Side-chain chemistry of a nanobody against an actinomycete monooxygenase

A binder at this site must cover hydrophobic side chains on a set of β-strands while accommodating the acids and bases on the helices and loops around them. Burying the first tends to be favourable, whereas the second are costly to take out of water unless they find partners. The target is an antibiotic biosynthesis monooxygenase from Actinomycetes, and the binder is a nanobody. All structures and changes in binding described here are computed, and none is measured.

Target sequence: MSGAVKVLLYHRTGDVGGIEAAYHRVSRELAGVPGMLGNELLRSRHDPASFVVISTWESTAAFDEWEQGTEHKNTTAPLRPYRDGELARPFGIYEVTARY

Starting nanobody: QVQLVESGGGLVQVGGSLRLSCVVSGSVSGIYDIGWYRQAPGKRREMVADIFIFDYTSYAGSVKGRFTISRDNAKKTSYLQMNNVKPEDTGVYYCRLESSGEYWGQGTQVTVSS

In silico complex, binder last:
């Protein structure tokens, strides 16, 4: 897992059912994407309107290749309405440097 | 070294349209946030539109519904389509890129005349 990357996408909504449905739709279309190791929808226990979709990629190159592709951009469209509009940067990209 | 070159600025009449382009050149790994800012004389530079990973977008309230940001990753280019322009849209438009650092273009002048 050396070189693995975590990509966090921050969302804000009171429509829990809506974001969950969007997440499942997006995740089904992501099945089989080269280099994607998995993803999760997280809900904050401190702020119940705050959500994070976290995806794990085998490398920065794998993530960049998919993100720069043209047809895969439509795959994530269902989640865009739930973007956290209060954040100047509603995403984070982290390289995994340690793991147990 | 990363360079950003804006183009497409010029004189446009109120209610008209203009399309700005920003071409990214040089060695850059991953373009995660690219956007447009503008600065009118005597004012601070302000965000106009941003496009993030997965084509998430954000717009200043004053341009929502009139401006559209897009990008073409194969060409390393961002576009700002400006429709129904108003006098308050006059200013220098700057392209901003965030990857391993923050980069700015030199700007392109947009002047809206009646």
């Amino acid at each position: 897992m050396s070189g693995a990357v975590k990509v966090l996408l921050y969302h804000r909504t009171g429509d829990v059912g809506g974001i969950e449905a969007a997440y499942h739709r997006v995740s089904r279309e992501l099945a089989g994407v080269p280099g994607m190791l998995g993803n999760e929808l997280l809900r904050s226990r401190h702020d119940p309107a705050s959500f994070v979709v976290i995806s794990t990629w085998e490398s920065t190159a794998a993530f960049d290749e998919w993100e720069q592709g043209t047809e895969h951009k439509n795959t994530t469209a269902p989640l865009r309405p739930y973007r956290d509009g209060e954040l100047a940067r509603p995403f984070g990209i982290y390289e995994v440097t340690a793991r147990y | 070294q990363v360079q950003l070159v804006e183009s497409g600025g010029g004189l446009v009449q109120v209610g008209g349209s203009l399309r700005l382009s920003c071409v990214v050149s040089g060695s850059v790994s991953g373009i995660y946030d690219i956007g447009w800012y503008r600065q009118a004389p005597g004012k601070r530079r302000e965000m106009v539109a941003d496009i993030f990973i997965f084509d998430y977008t954000s717009y200043a309230g004053s341009v929502k519904g009139r401006f559209t940001i897009s990008r073409d990753n194969a060409k390393k280019t961002s576009y700002l389509q400006m429709n129904n322009v108003k006098p308050e849209d006059t200013g220098v438009y700057y392209c901003r890129l965030e990857s391993s650092g923050e980069y700015w273009g030199q700007g392109t002048q947009v002047t809206v005349s009646s």

Residues are numbered sequentially along each chain, without an antibody numbering scheme. In the starting model, the binder's Y32 in CDR1 and F52, I53 and F54 in CDR2 cover a patch formed by the target's L9, F63, F91 and I93. The binder's D55 pairs with target K73, and its Y56 hydrogen-bonds to target H11. From the framework, R71 and N73 engage target E67. Each mutant is made from the running best, initially this design, and compared with it; every change is in the binder.

Binding with Y32S, D55T and Y56F is predicted to worsen greatly. No reliable pose emerges, so the explanation rests on the old contacts. Serine cannot match the ring that lay against target F63, F91 and I93, threonine lacks the charge that paired with K73, and phenylalanine lacks the hydroxyl suited to H11. Any of these losses could be responsible.

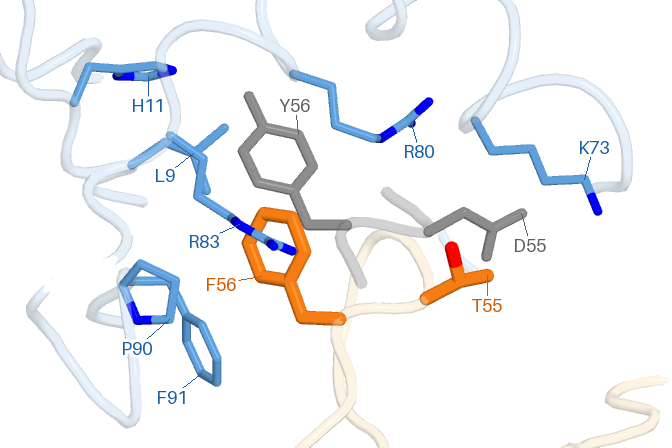
Y56F and D55T near target H11, K73 and R80, with old side chains in gray, new ones in orange and target residues in blue. Dashes in these pictures mark polar contacts in a single prediction; a bond that most other predictions lack is treated as absent in the text.

Introduced into the binder, I31P and Y32H give a predicted affinity that is compromised. The proline settles against target F63 and I93, but the smaller, more polar histidine gives up the tyrosine's packing and its hydrogen bond to D64, merely grazing Q68. CDR2 also loses hydrogen bonds to target H11 and R80, which a new salt bridge from binder D33 to target R89 apparently cannot offset.

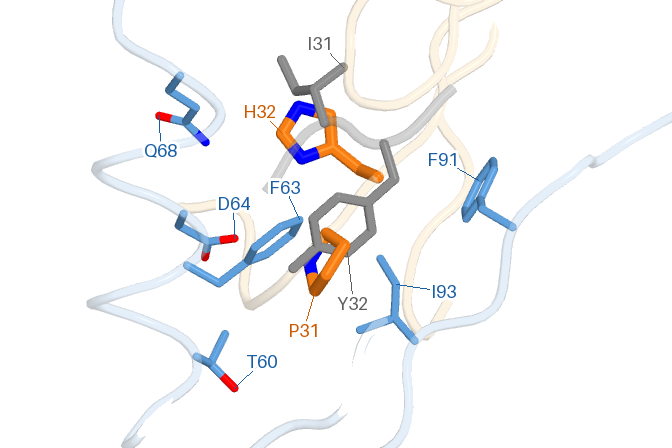
Y32H and I31P beside target F63, D64, F91 and I93.

In the G30P, Y56T mutant, the binder's modelled hold on the target is far weaker, and its placement is uncertain. G30 made little contact, but proline restricts the CDR1 backbone. Threonine retains a hydroxyl, yet is probably too short to reach target H11 or to lie along R80 and R83 as the tyrosine did.

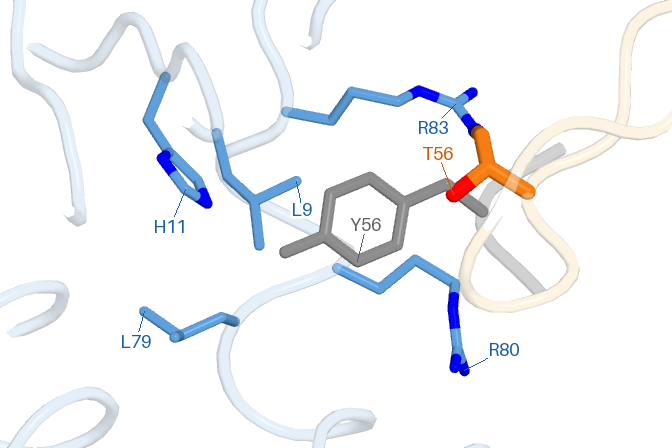
Y56T with target H11, R80 and R83.

In the Y32L, D55V mutant, predicted recognition of the target is much poorer, again without a dependable structure. Leucine keeps position 32 hydrophobic but cannot hydrogen-bond to target D64, and valine cannot form the salt bridge with K73. Hydrophobicity alone seems insufficient at one or both positions.

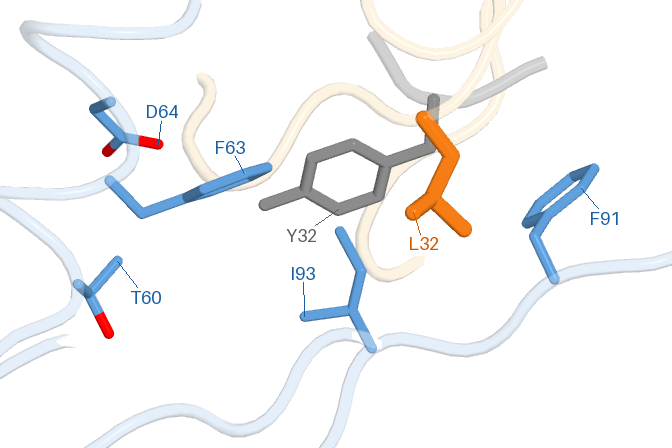
Y32L among target F63, D64, F91 and I93.

Relative to the running best, Y32R and I53L weaken the predicted association. The complex is too uncertain to show new contacts. Arginine might complement target D64, but it brings a charge to the hydrophobic patch. Leucine branches differently from I53, which fitted among target L9, F63, F91 and I93, and may fill that space less well.

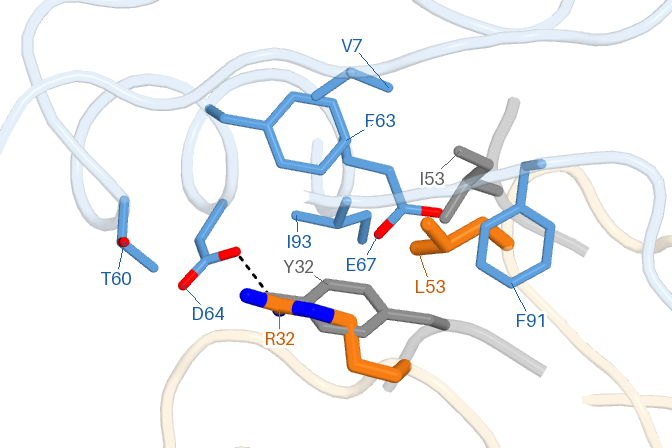
I53L and Y32R near target F63, D64, E67, F91 and I93.

With F54A and S100G, interaction with the target is expected to be favoured. Alanine surrenders the ring's contacts with target L9, F63 and W66, but its backbone keeps the hydrogen bonds to E67 and R80 and adds another to T76. Binder Y56 now reaches L9, while binder E98 loses its salt bridge to R89. The loop may seat more closely, although position 100 in CDR3, which has no stable contact before or after, could contribute indirectly. Both changes are carried forward.

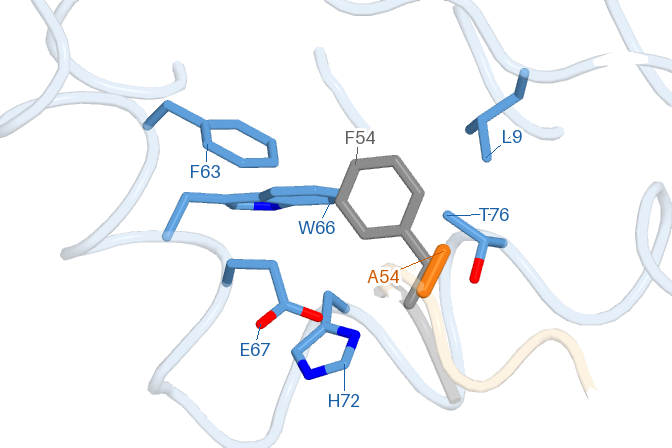
F54A beside target L9, F63, W66, E67 and T76.

Binding with Y32M, D55W and Y56E is computed to worsen sharply, leaving no credible pose. Methionine offers neither a ring nor a hydroxyl to target F63 and D64, and tryptophan puts bulk where a carboxylate met K73. Glutamate might suit target R80 and R83, but would poorly replace the tyrosine's packing on L9.

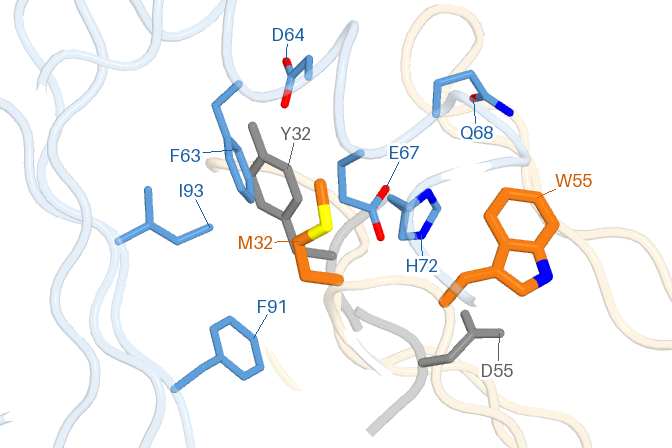
Y32M and D55W with target F63, D64, E67, H72 and F91.

Introduced together, T57I and E98D give a predicted affinity that is severely compromised, with no well-defined complex. The old contacts do not explain this. T57 bonded to target R83 through its backbone, which isoleucine could also do, and E98 in CDR3 only brushed R89.

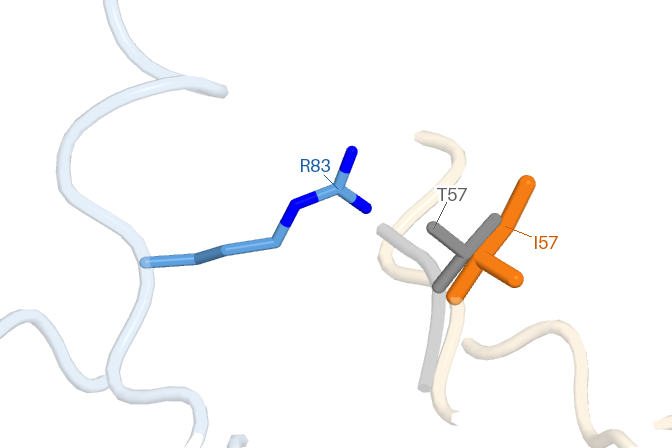
T57I next to target R83.

In the I53L, Y56K mutant, the binder's expected hold is far weaker, and no pose can be trusted. Lysine would bring a positive charge close to target R80 and R83 while removing the ring that packed there. Leucine at 53 may again fit poorly, but its effect cannot be separated.

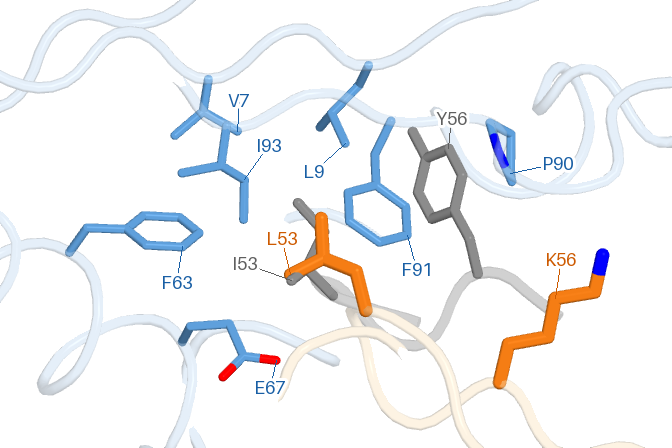
I53L and Y56K near target L9, F63, P90 and F91.

With D33I and A54P, modelled recognition is much poorer. The binder shifts, and although I33 packs against target F91 and I93, Y32 loses F63 and D64. Position 54 no longer makes its backbone hydrogen bonds to target E67, T76 and R80. Proline, which has no amide hydrogen and constrains the loop, is a plausible cause, though the isoleucine may also displace CDR1.

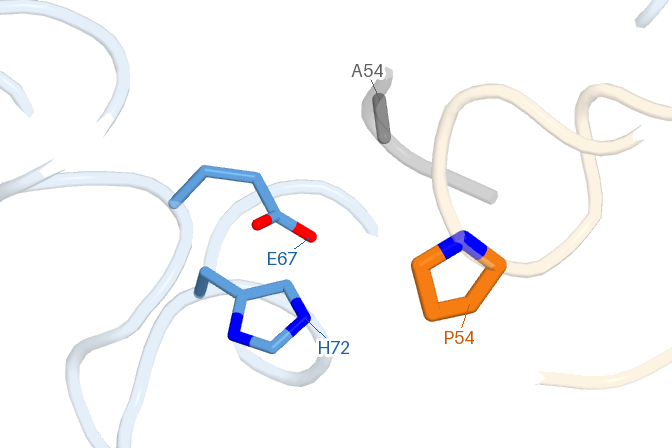
A54P near target E67 and H72, with the old binder laid onto the new pose.

Relative to the running best, G30Y, D33V and T57I strengthen the predicted association. Y30 packs against target D64, V33 stays on F91 while giving up the aspartate's salt bridge to R89, and I57 retains the backbone bond to R83. Binder I53 regains target I93, whereas D55 loses its pairing with K73 and approaches the like-charged E67. A nonpolar neighbour for F91 may outweigh the lost ion pairs, but this mutant alone cannot assign the credit. All three changes are kept.

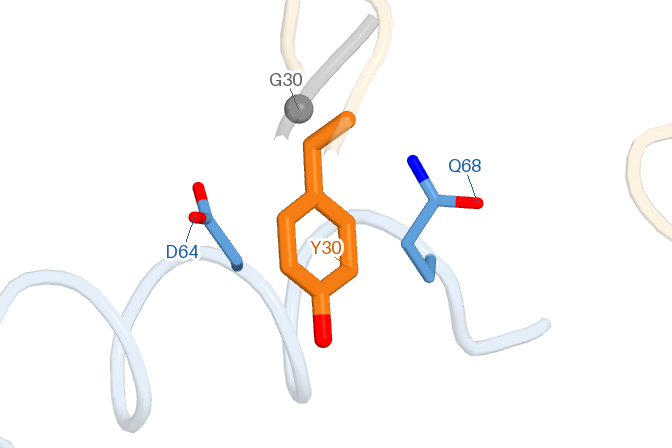
G30Y beside target D64 and Q68.

With F52N, I57V and S58Q, interaction is predicted to be strongly disfavoured, and the binder finds no convincing position. Positions 57 and 58 offered only a backbone bond and a glancing contact to target R83. The likelier cause is therefore the polar asparagine, which replaces a ring packed on target P90 and F91.

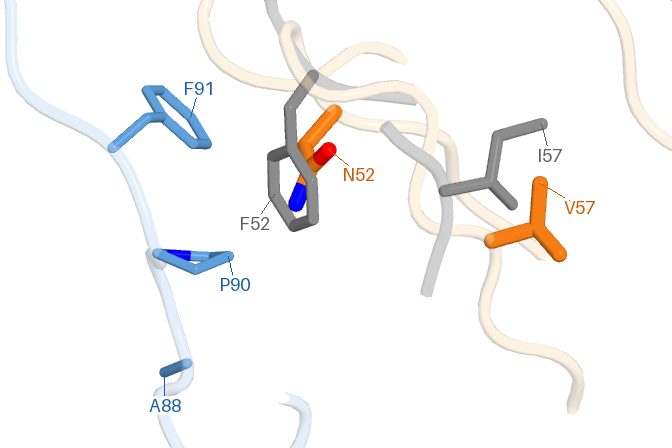
F52N and I57V near target A88, P90 and F91.

Binding with I31F, A54S and I57T is expected to worsen markedly, with the pose unresolved. The old contacts say little about why, since I31 only skimmed target E67 and Q68, and the other positions bonded through their backbones. Phenylalanine may crowd the helix, or the serine hydroxyl may disturb the bonding around position 54.

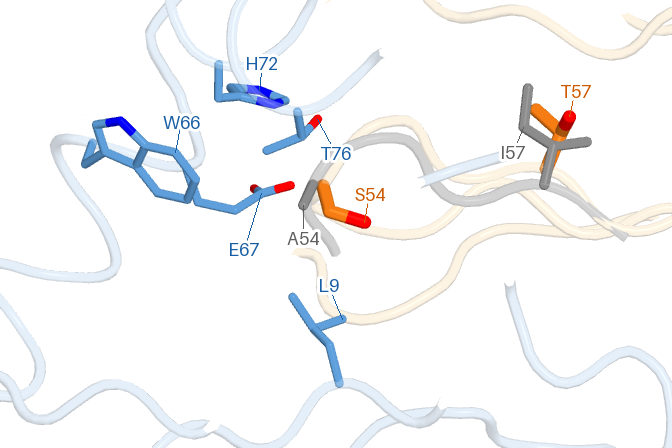
A54S and I57T with target E67, H72 and T76, the variant laid onto the earlier design's pose.

Introduced into the binder, Y30L and D55Y give a computed affinity that is badly compromised. Leucine touches target F63 as well as D64, and tyrosine keeps contact with H72 and K73 while removing the charge near E67. However, binder A54 loses its bond to target T76, and Y56 leaves L9. The larger residue at 55 may push CDR2 out of its seat.

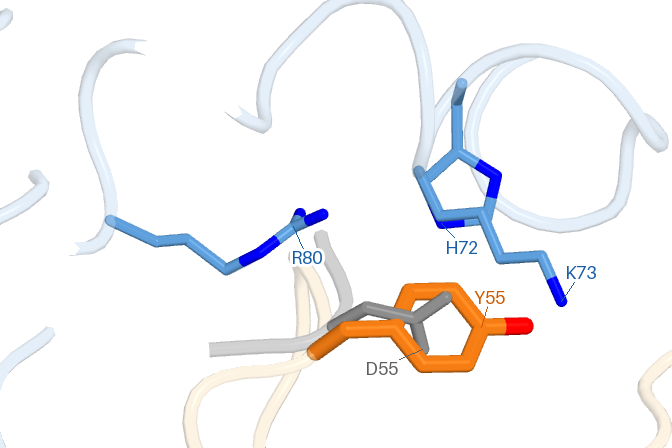
D55Y among target H72, K73 and R80.

In the Y30G, A54F, I57T mutant, the binder's predicted hold is essentially unchanged. The restored ring covers target L9, F63 and W66 at the expense of the backbone bond to T76, and binder D55 pairs with K73 again. Position 54 thus appears to accept either solution. This mutant differs from the start only by D33V and S100G, so that pair suffices for the gain so far. The running best stays as it is.

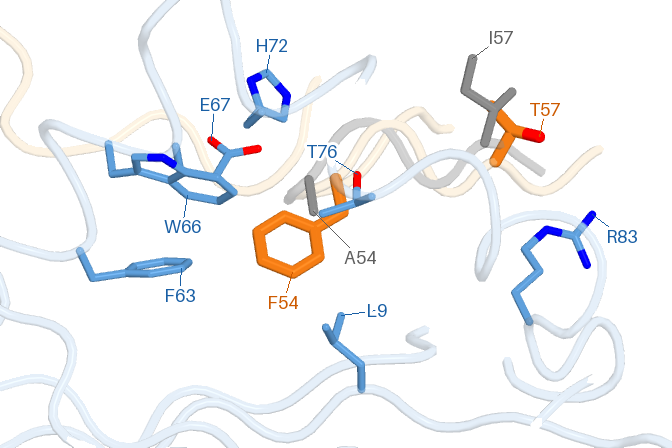
A54F and I57T with target L9, F63, W66, T76 and R83.

In the F52L, S58N mutant, recognition is modelled as much poorer. Leucine still touches target P90 and F91, N58 hydrogen-bonds to R83, and binder D55 pairs with R80. Yet binder I53 loses target F63 and A54 loses T76, suggesting that the ring at 52 helps to position the rest of the loop.

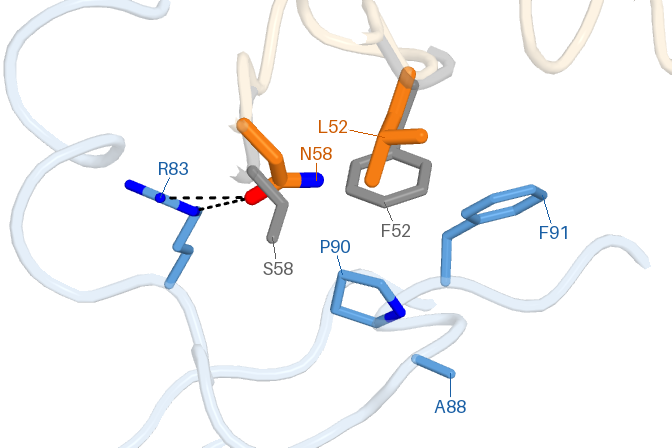
F52L and S58N near target R83, P90 and F91.

Relative to the running best, Y30G and E98D strengthen the predicted association. Both weaken their own contacts: glycine scarcely meets target D64, and aspartate forfeits the salt bridge that E98 had regained with R89. Elsewhere, binder Y32 recovers target F63, A54 packs on T76, N73 bonds to the G69 backbone, and D55 no longer lies close to E67. Better seating of the whole interface is the likely explanation, and both changes are retained.

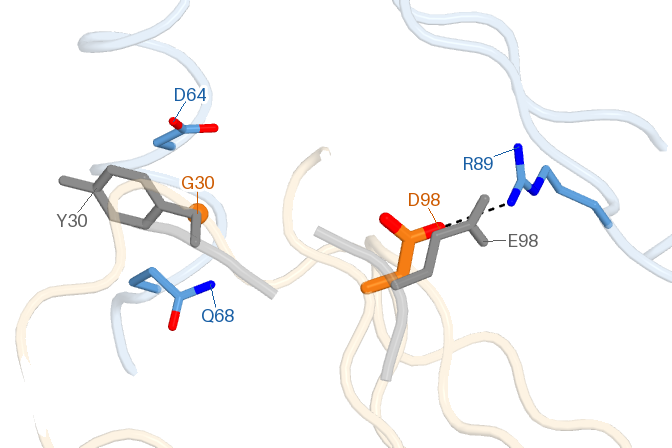
Y30G and E98D with target D64, Q68 and R89.

This mutant is the overall best, with a confidently modelled interface and far better predicted binding than the start. It carries D33V, F54A, T57I, E98D and S100G. Only D33V separates it from the much poorer T57I, E98D mutant, which isolates valine as decisive in this background.

Final nanobody: QVQLVESGGGLVQVGGSLRLSCVVSGSVSGIYVIGWYRQAPGKRREMVADIFIADYISYAGSVKGRFTISRDNAKKTSYLQMNNVKPEDTGVYYCRLDSGGEYWGQGTQVTVSS

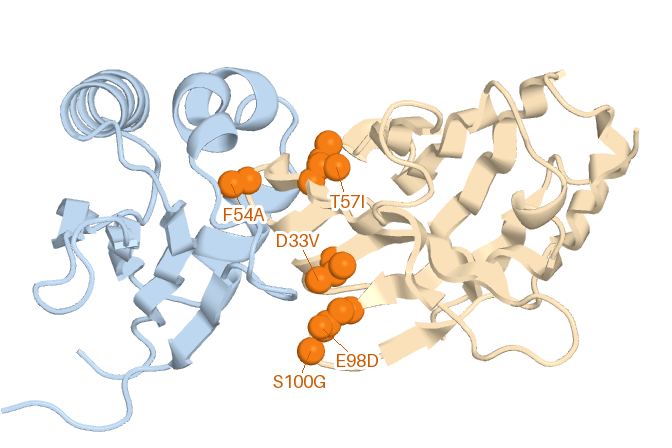
The whole final complex, with the target in pale blue, the binder in pale orange and side chains that differ from the start as orange spheres.

The predictions favour a binder that covers the target's hydrophobic patch with closely fitting side chains: Y32 on F63, F91 and I93 with its hydroxyl available to D64, a small nonpolar valine at 33 against F91, an aromatic ring at 52 over P90 and F91, and I53 between L9 and F63. At the polar rim they favour D55 near target K73 and R80, Y56 bonded to H11, and framework R71 and N73 engaging E67. Positions 54 and 57 supply backbone hydrogen bonds, accepting alanine or phenylalanine and threonine or isoleucine respectively, while salt bridges to target R89 appear dispensable. The predictions argue against replacing Y32, F52, I53, D55 or Y56 and against proline at 30, 31 or 54, although each of these was tested only alongside other changes.